Scientist: The target is an exosome subunit from unclassified Candidatus Bathyarchaeota, possibly just one domain of it.

Target sequence: MGKVPIAYIEIGVFAHATEDEEKVLEAARSLIPKEHLENVTFKKRRLKGDYGNPITFFKTKIRDIQVIEGIVENLSLNLSQDDKERVLREFDLRLDKGSLYIRLDKQLALKKNLRLCRSDPLHVKIRFKAKKAQKVAEICRQVGIIP

Starting antibody Fv, with VH and VL each numbered sequentially: VH: QVQLPESGPRLVKPSETLSLTCSVSGESIIAGNKRWTWIRQHPGKGLEWIGNIHVVFGAKYSPSLKTRLTISIDTSKNQFYLRLNSATAADTAVYYCARIQKILLKDTNGPIIKIVWGQGTTVTVSS VL: DIVMTQSPLSLPVTPGEPASISCRSSQSLLDSDGYSFRDWYLQKPGQSPQLLIYLISKRASGVPDRFSGSGSGTYFTLKISRVEAEDVGVYYCMQLYGYSLTFGQGTKVEIK

Predicted structure:
């Protein structure tokens, strides 16, 4: 059971004052296998933006290996080949001490179209048990999220 | 071209362990997001899924066989294995190895399941 | 546990006649990515199973248009508009959920 090399996944997303919070939360929930959604809770935080405007942040941390497998499978299946190649090209920029950061378009995620995005993204952090980039890249290839 | 030959003893005595090997050729067993799978077919009966293994996420087993079943993988030999303990006559079957993969195609309304089948090997459990 | 119930189990046919095989799943399940993986396979004598229909209704490459699939919810059907002698064998429905496969019992189609 403890042989899987991924420790946890975090998913986070911001909902701005002009957005429907439930739709934004649904984008983050769409990454999670439907049979496990009842056991996944997003924590909600009320924040203030740069001009004092209200912002809601939704975040979950997932340690259940069956849920982790489903999230990784979703990434493997639905990321384009070009985006997988971009994650590999930018691997050192996306990896920090065993955590891989992937930012996705939150609107497209609802349609099972996972695209890398830097503007107002759906945040995915994959925490690996290994910290060396070479080892993390090997695991990422074995699960199919890079080429 | 991917090939999945099965090998192992064709005759197993009751109470002994049924052991089979699938030797994967034409691709690396560690590449991509694939499930390396065992399926069997009893004489004159239908197909029964036994279980599968993922290189990273481990094995999944049929509930009816789980207590006697181990599926393992050796990435250095490009092989995966079936071990079924305490064999009985009910375990007599043709055993297939297979590769299961979800593939997203441009022209479909969603992903498809692609299965590459081995040729099958007959195992008889008899005294 | 998911149970797939296939009907009929034996289907003797005269060449040129239509045939219909049904499959019922005990549960209407979507996989973790929200898709319903329900396929039809044909196993001809002495061969490994071969794919006919995937995603309920789509024909695999090289499958004649006399084969069609339909269904929704827990129920799906394979139809052969005019059976030919080469269509003999055992037909299986299959469902995949969380990489667990469930097969129907099989329908043996044979010329009477």
């Amino acid at each position: 059971m403890g042989k899987v090399p991924i420790a946890y996944i975090e998913i986070g997303v911001f909902a701005h004052a002009t957005e429907d919070e439930e739709k934004v939360l649904e984008a983050a929930r769409s990454l999670i296998p439907k049979e496990h959604l009842e056991n996944v809770t997003f924590k909600k935080r009320r924040l203030k933006g740069d001009y004092g405007n209200p912002i809601t942040f939704f975040k979950t941390k997932i340690r259940d290996i069956q849920v982790i497998e489903g999230i990784v499978e979703n990434l493997s299946l639905n990321l384009s080949q070009d985006d997988k190649e971009r994650v590999l090209r930018e691997f050192d920029l996306r990896l920090d001490k065993g955590s891989l950061y992937i930012r996705l378009d939150k609107q497209l995620a609802l349609k099972k179209n996972l695209r890398l995005c830097r503007s107002d993204p759906l945040h995915v952090k994959i925490r690996f048990k290994a910290k060396k980039a070479q080892k993390v890249a090997e695991i990422c290839r074995q699960v199919g999220i890079i080429p | 071209q991917v090939q999945l030959p099965e090998s192992g003893p064709r005759l197993v005595k009751p109470s002994e362990t049924l052991s089979l090997t699938c030797s994967v050729s034409g691709e690396s067993i560690i590449a991509g997001n694939k499930r390396w799978t065992w399926i069997r077919q009893h004489p004159g009966k239908g197909l029964e899924w036994i279980g599968n293994i993922h290189v990273v996420f481990g094995a999944k087993y049929s509930p009816s066989l789980k207590t006697r079943l181990t599926i393992s993988i050796d990435t250095s030999k490009n092989q995966f294995y079936l071990r079924l303990n305490s064999a009985t006559a009910a375990d007599t079957a043709v055993y297939y190895c297979a590769r299961i993969q979800k593939i997203l195609l441009k022209d479909t309304n969603g992903p498809i399941i692609k299965i590459v089948w081995g040729q099958g090997t007959t195992v008889t459990v008899s005294s | 546990d998911i149970v797939m119930t296939q009907s009929p189990l034996s289907l003797p046919v005269t060449p040129g006649e239509p045939a219909s095989i049904s499959c019922r799943s005990s549960q209407s399940l979507l996989d973790s990515d929200g898709y319903s993986f329900r396929d039809w396979y044909l196993q001809k004598p002495g061969q490994s199973p071969q794919l006919l229909i995937y995603l309920i209704s789509k024909r695999a490459s090289g499958v004649p248009d006399r084969f069609s699939g339909s269904g929704s919810g827990t129920y799906f059907t394979l139809k052969i508009s005019r059976v030919e002698a080469e269509d003999v064998g055992v037909y299986y429905c299959m469902q995949l959920y969380g990489y667990s496969l469930t097969f129907g019992q099989g329908t043996k189609v044979e010329i009477k």

Colleague: All structures and binding outcomes here are computed, and none has been checked by experiment.

Scientist: VH K60 in CDR-H2 only grazes the target's E69. What does K60→N do?

Colleague: The mutant is predicted to bind more weakly, so the starting design remains the template. Asparagine makes no lasting target contact, and VL S32 loses its hydrogen bond to target E73. A long, positive side chain near a glutamate probably helps even with little direct contact.

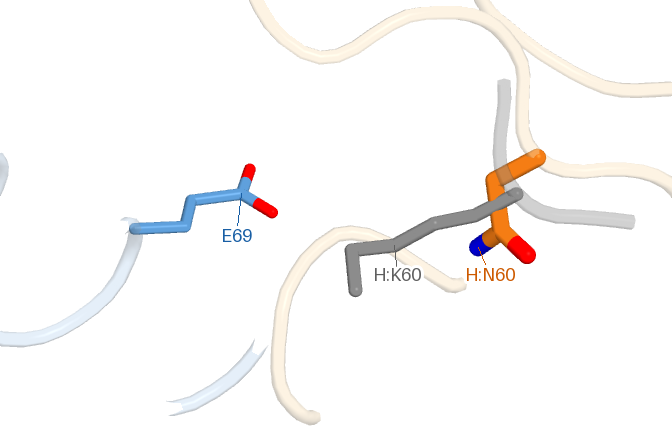
VH K60→N beside target E69, with the old side chain gray, the new one orange and target residues blue. In every panel, a dashed line is a polar contact in that particular model; the text goes by what most predictions agree on, which may be fewer bonds.

Scientist: What about VL L96→K? That CDR-L3 leucine has no stable contact with the target.

Colleague: Computed binding goes up, and this becomes the template. The lysine makes no stable contact either, so the effect is probably indirect. VH N33 now rests against target S76 and VL Y99 against E69, while VH K102 shifts its packing from target E73 to L77.

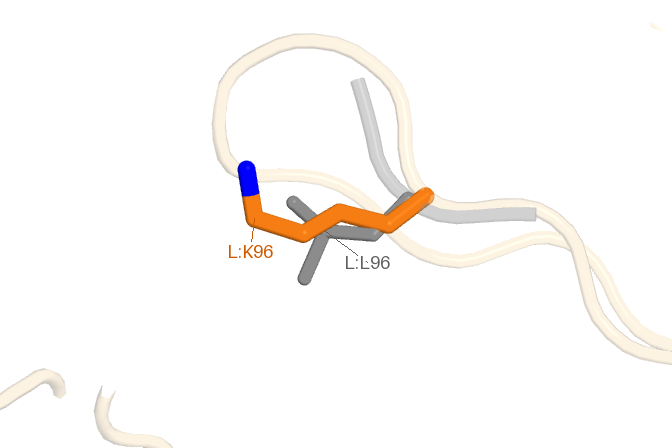
VL L96→K, with no target residue near enough to draw.

Scientist: Suppose VH N109→R in CDR-H3 comes with VL G98→K in CDR-L3. Neither original residue engages the target.

Colleague: The pair is predicted to be advantageous, and both join the template. VL K98 lies against target E35 and forms a salt bridge with it, while VH R109 finds no steady partner. Salt bridges also appear from VH R35 to target E73 and from VL D33 to target K112. Charge pairing is a plausible reason, though neither mutation can take sole credit.

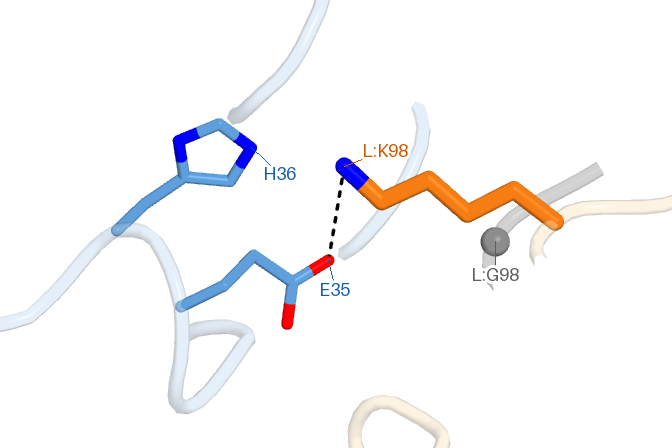
VL G98→K with target E35 and H36.

Scientist: In CDR-H2, VH H54 sits against target V143, and VH K60 skims E69. How do H54→N and K60→R fare together?

Colleague: They are expected to reduce affinity and are dropped. VH N54 no longer holds V143, VH R60 just brushes target Q66, and the bridge from VH R35 to target E73 disappears. Losing the ring against the valine may be costly, but the arginine could share the blame.

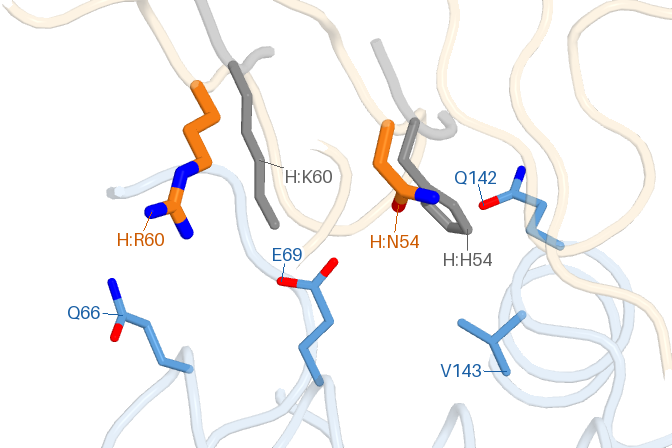
VH H54→N and K60→R with target Q66, E69, Q142 and V143.

Scientist: VH F57, also in CDR-H2, nestles among target V4, E69, V72 and V143. What happens with F57→L?

Colleague: That is predicted to be severely damaging, so phenylalanine stays. The mutant has no reliable modelled placement, which leaves no new contacts to describe. Leucine is hydrophobic too, but presumably lacks the size and flat face to span this valine-rich patch.

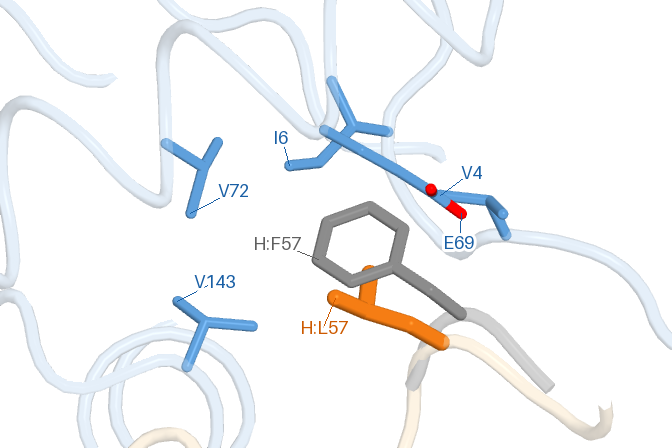
VH F57→L with target V4, I6, E69, V72 and V143.

Scientist: Take VH A31→R with VL F37→Y and S100→R. The alanine, in CDR-H1, lightly touches target R141, and the other two have no regular contact.

Colleague: The mutant ranks about the same, and the template is unchanged. VH R31 puts a positive charge near the positive R141, neither new VL residue engages, and VL D33 loses its bridge to target K112. Any repulsion seems mild or offset.

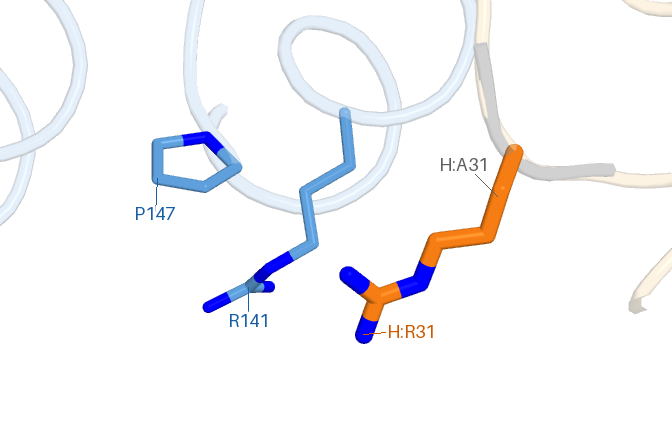
VH A31→R with target R141 and P147.

Scientist: And VH I103→L in CDR-H3, where the isoleucine just reaches target L77?

Colleague: Computed binding holds level, so the isoleucine is kept. Leucine brushes L77 just as lightly. Such a glancing contact probably cannot distinguish two hydrophobic side chains of equal size.

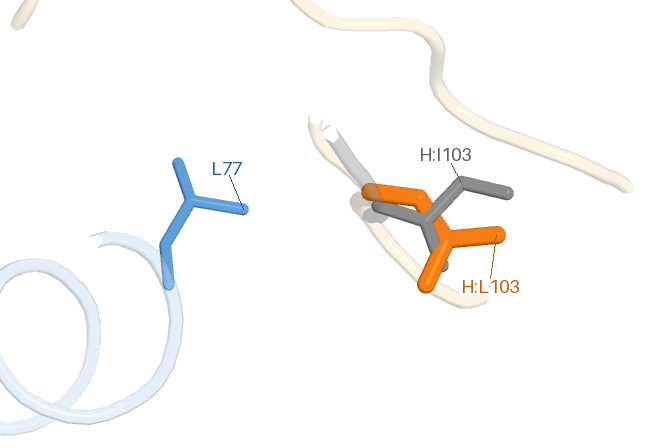
VH I103→L beside target L77.

Scientist: Its neighbour VH K102 makes a salt bridge with target E73 and leans on L77. What comes of K102→F?

Colleague: It is predicted to be tolerated, with no gain to carry forward. The ring only skims E73 and L77. Other salt bridges and the contact of VH H54 with target V143 also go, but VH I30 and N33 gain hydrogen bonds to target Q142 and V143, respectively. Those may compensate, which suggests the lysine's bridge is dispensable.

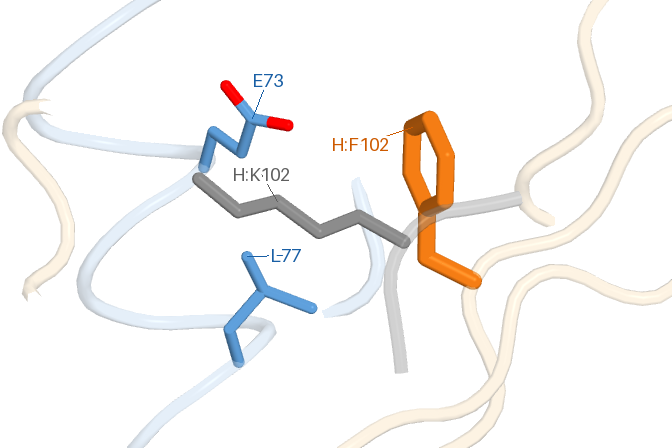
VH K102→F with target E73 and L77.

Scientist: In CDR-L1, VL S32 lies against target P33. How does S32→N compare?

Colleague: It ranks level with the template and is not adopted. Asparagine keeps the proline contact. At target E35, VL Y97 gains a hydrogen bond while VL K98 loses its packing, which looks like an even trade.

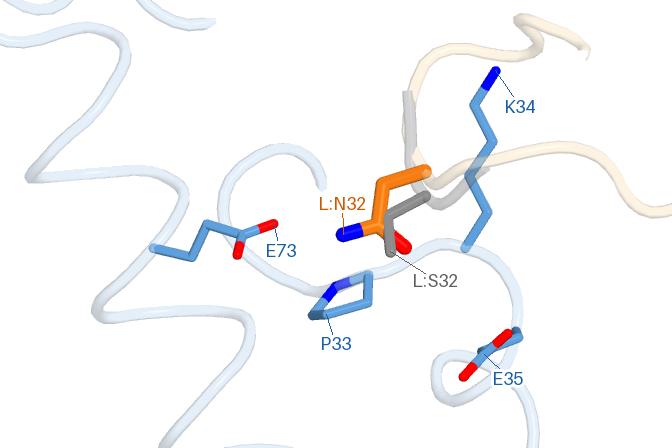
VL S32→N with target P33, K34, E35 and E73.

Scientist: Back at VH F57, with its ring among target V4, E69, V72 and V143, what does F57→A do?

Colleague: Computed binding goes down sharply, and the template stands. As with leucine, the modelled pose is too uncertain to read contacts from. A methyl group would leave most of the ring's space empty, supporting the idea that this position anchors the interface.

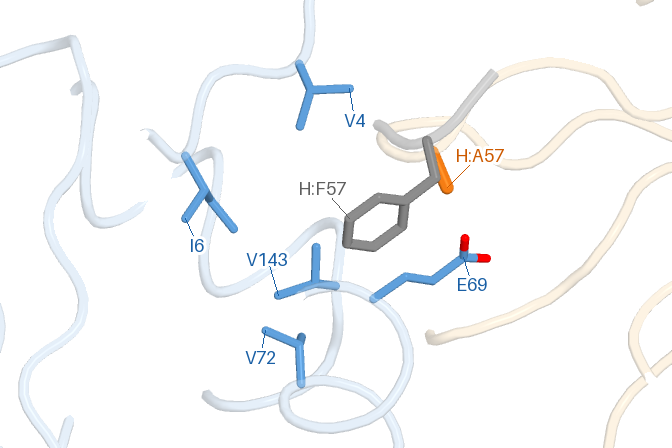
VH F57→A laid onto the template's pose, with target V4, I6, E69, V72 and V143.

Scientist: VH I30 in CDR-H1 makes faint contact with target R141 and Q142. What about I30→Y?

Colleague: Predicted affinity is essentially unchanged, so tyrosine is left out. It does settle against Q142, but covering a flexible, polar side chain probably earns little.

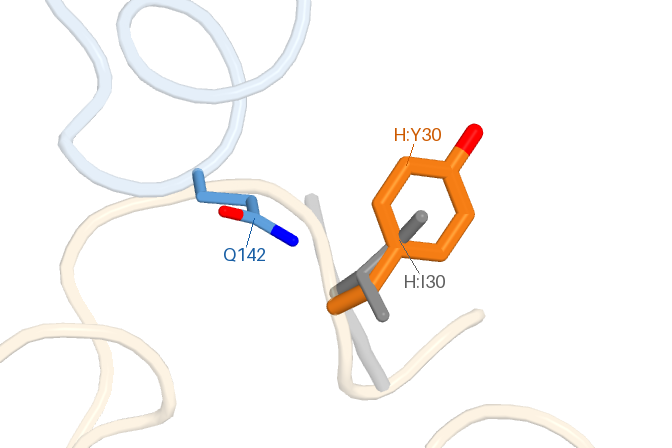
VH I30→Y beside target Q142.

Scientist: Consider VH V55→T and F57→L with VL S32→G. The valine contacts target Q142, the phenylalanine covers the patch around V72, and the serine meets P33.

Colleague: This mutant ranks far worse and is discarded. VH T55 hydrogen-bonds to Q142, and the VL G32 backbone bonds to target K34 and E35. However, VH L57 holds only target E69 and V143, missing V4 and V72, and VH V56 slips off V143. F57→L is heavily damaging alone in the predictions, so it is the likely cause, and the new hydrogen bonds do not rescue it.

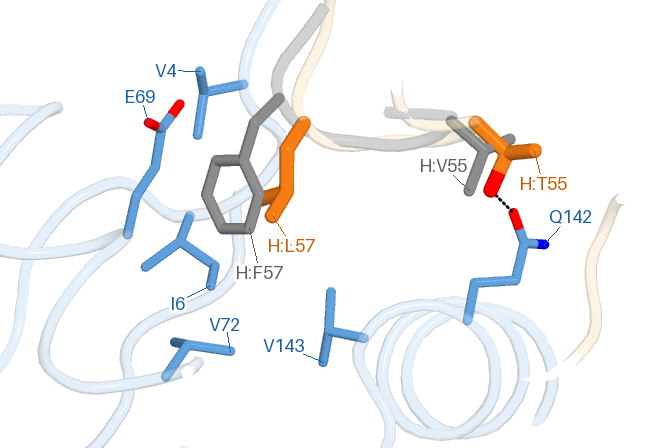
VH F57→L and V55→T with target V4, V72, Q142, V143 and nearby residues.

Scientist: VH G32 in CDR-H1 has only a light touch on target R141 and Q142. What follows from G32→F?

Colleague: It is predicted to bind much more weakly, so glycine stays. The ring lands on target V143 and G144, while VH N33 and H54 both lose V143. VL D31 also ends up near the like-charged target E35. The added bulk seems to displace its neighbours, and the loop may need glycine's backbone freedom.

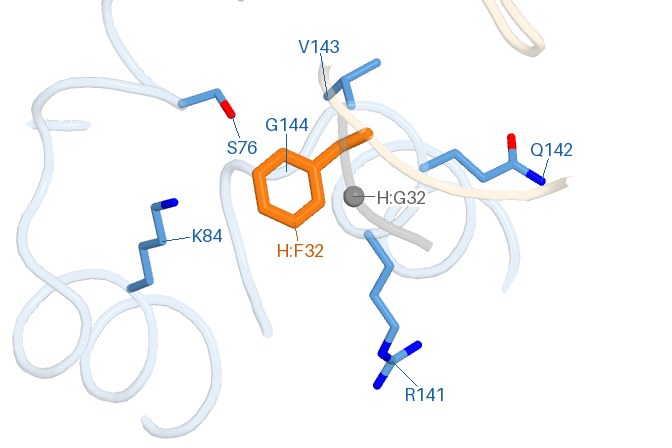
VH G32→F with target R141, Q142, V143, G144 and nearby residues.

Scientist: What if VH A31→R comes with VH K106→R and VL Y35→F? The alanine grazes target R141, while the CDR-H3 lysine and CDR-L1 tyrosine have no steady partners.

Colleague: The set is predicted to be neutral, and the template stays put. VH R31 again sits near the like charge of R141. The other two are conservative swaps that still do not engage the target, which may be why so little changes.

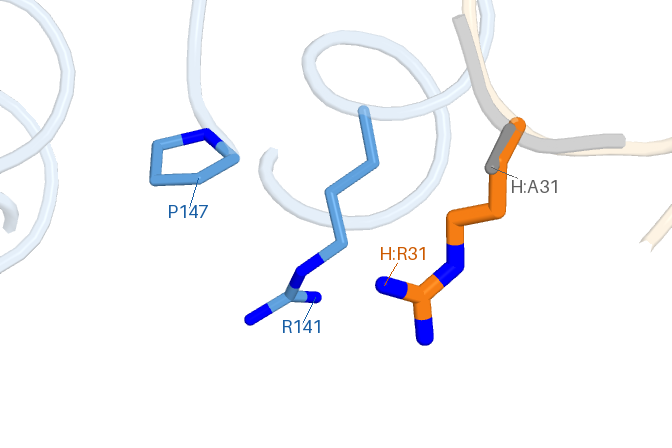
VH A31→R with target R141 and P147.

Scientist: How about I30→T, K106→R and G110→L, all in VH? The isoleucine brushes target R141 and Q142, and the two CDR-H3 residues make no sustained contact.

Colleague: Together they are expected to enhance affinity, and all three enter the template. Their own contacts hardly change. Elsewhere, VH R109 gains a hydrogen bond to the backbone of target K112, VH N33 regains S76 and VL Y99 regains E69. Several salt bridges lapse, including that of VL K98 with target E35. CDR-H3 may be settling differently, but the contacts do not show which mutation matters.

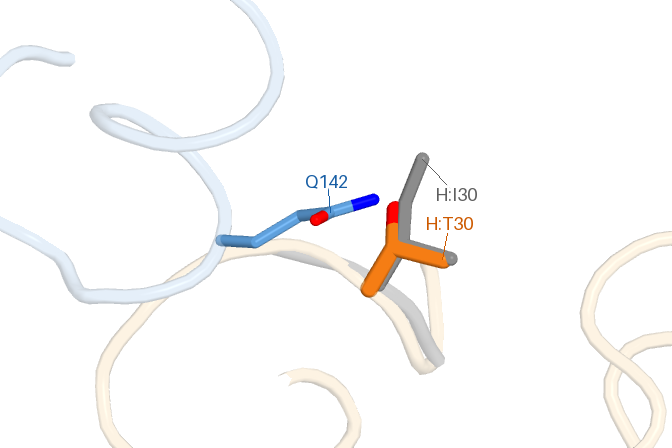
VH I30→T beside target Q142.

Scientist: VH I113 in CDR-H3 and VL K58 in CDR-L2 both lack stable target contacts. What do VH I113→L and VL K58→N do?

Colleague: Computed binding scarcely moves, and neither is retained. Both new residues remain unengaged. VL S32 gains a hydrogen bond to target E35, and VL Y99 one to E73, perhaps worth little because those glutamates can bond equally well to water.

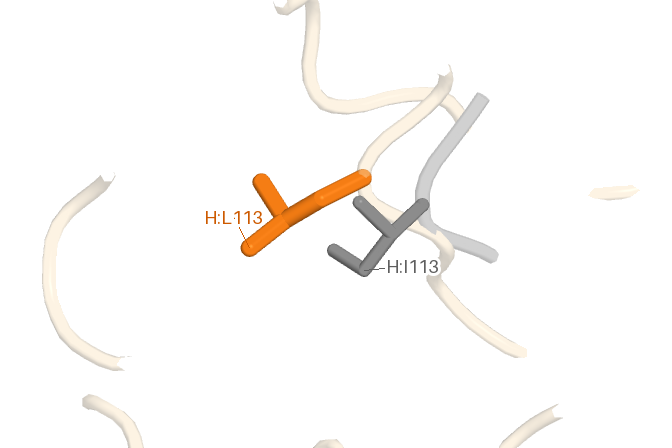
VH I113→L, with no target residue within drawing range.

Scientist: And VH A31→R with VL Y97→H and S100→R? The alanine skims target R141, the CDR-L3 tyrosine skims E35, and the serine has no regular contact.

Colleague: The combination is predicted to be tolerated but no better, so the template holds. VH R31 now lies against R141 despite their shared charge, and neither new VL residue engages. VH R35 recovers its bridge to target E73 while VH R109 loses its bond to K112, so gains and losses may cancel.

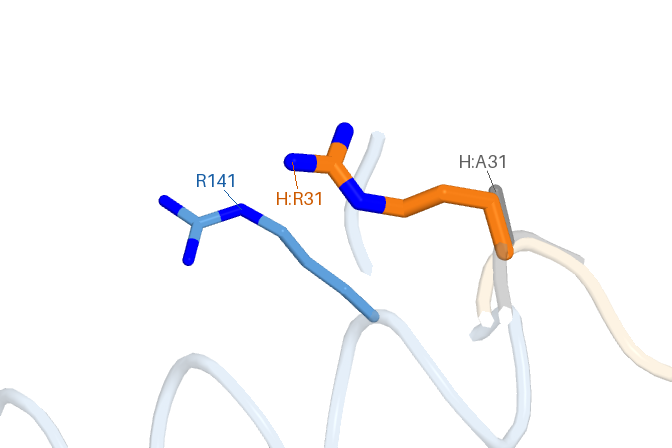
VH A31→R beside target R141.

Scientist: Which design is best overall?

Colleague: The template carrying VH I30→T, K106→R, N109→R and G110→L with VL L96→K and G98→K. It ranks far better than the start, and its interface is predicted with confidence.

Its sequence: VH: QVQLPESGPRLVKPSETLSLTCSVSGESITAGNKRWTWIRQHPGKGLEWIGNIHVVFGAKYSPSLKTRLTISIDTSKNQFYLRLNSATAADTAVYYCARIQKILLRDTRLPIIKIVWGQGTTVTVSS VL: DIVMTQSPLSLPVTPGEPASISCRSSQSLLDSDGYSFRDWYLQKPGQSPQLLIYLISKRASGVPDRFSGSGSGTYFTLKISRVEAEDVGVYYCMQKYKYSLTFGQGTKVEIK

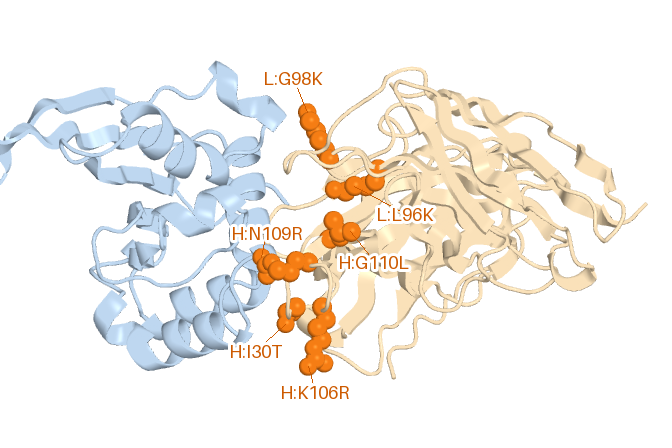
The whole final complex, with the target pale blue, the binder pale orange and side chains that differ from the start as orange spheres.

Scientist: So what does this target want from a binder?

Colleague: Above all, the predictions favor a large aromatic side chain at VH F57, covering target V4, V72, V143 and E69. Around it, VH N33, H54, V55 and V56 fit closely against target Q142 and V143. They favor glycine at VH 32, whose backbone bonds to that of target R141 in the best design, and positive side chains at VH R35 and K60, both of which bridge to target E69 there.

Further out, VH K102 and L104 cover target L77, VH R109 reaches K112 and N113, and VL S32 and K98 meet the stretch from P33 to E35. Added positive residues in the CDR3 loops accompany the predicted gains, though not every such addition helps. VH 30, 31, 102 and 103 and VL 32 accept some variation.

The predictions argue against shrinking VH F57, putting bulk at VH G32, or giving up the charge at VH K60. They also argue against judging a mutant by a new hydrogen bond or salt bridge alone, since these come and go without tracking computed binding.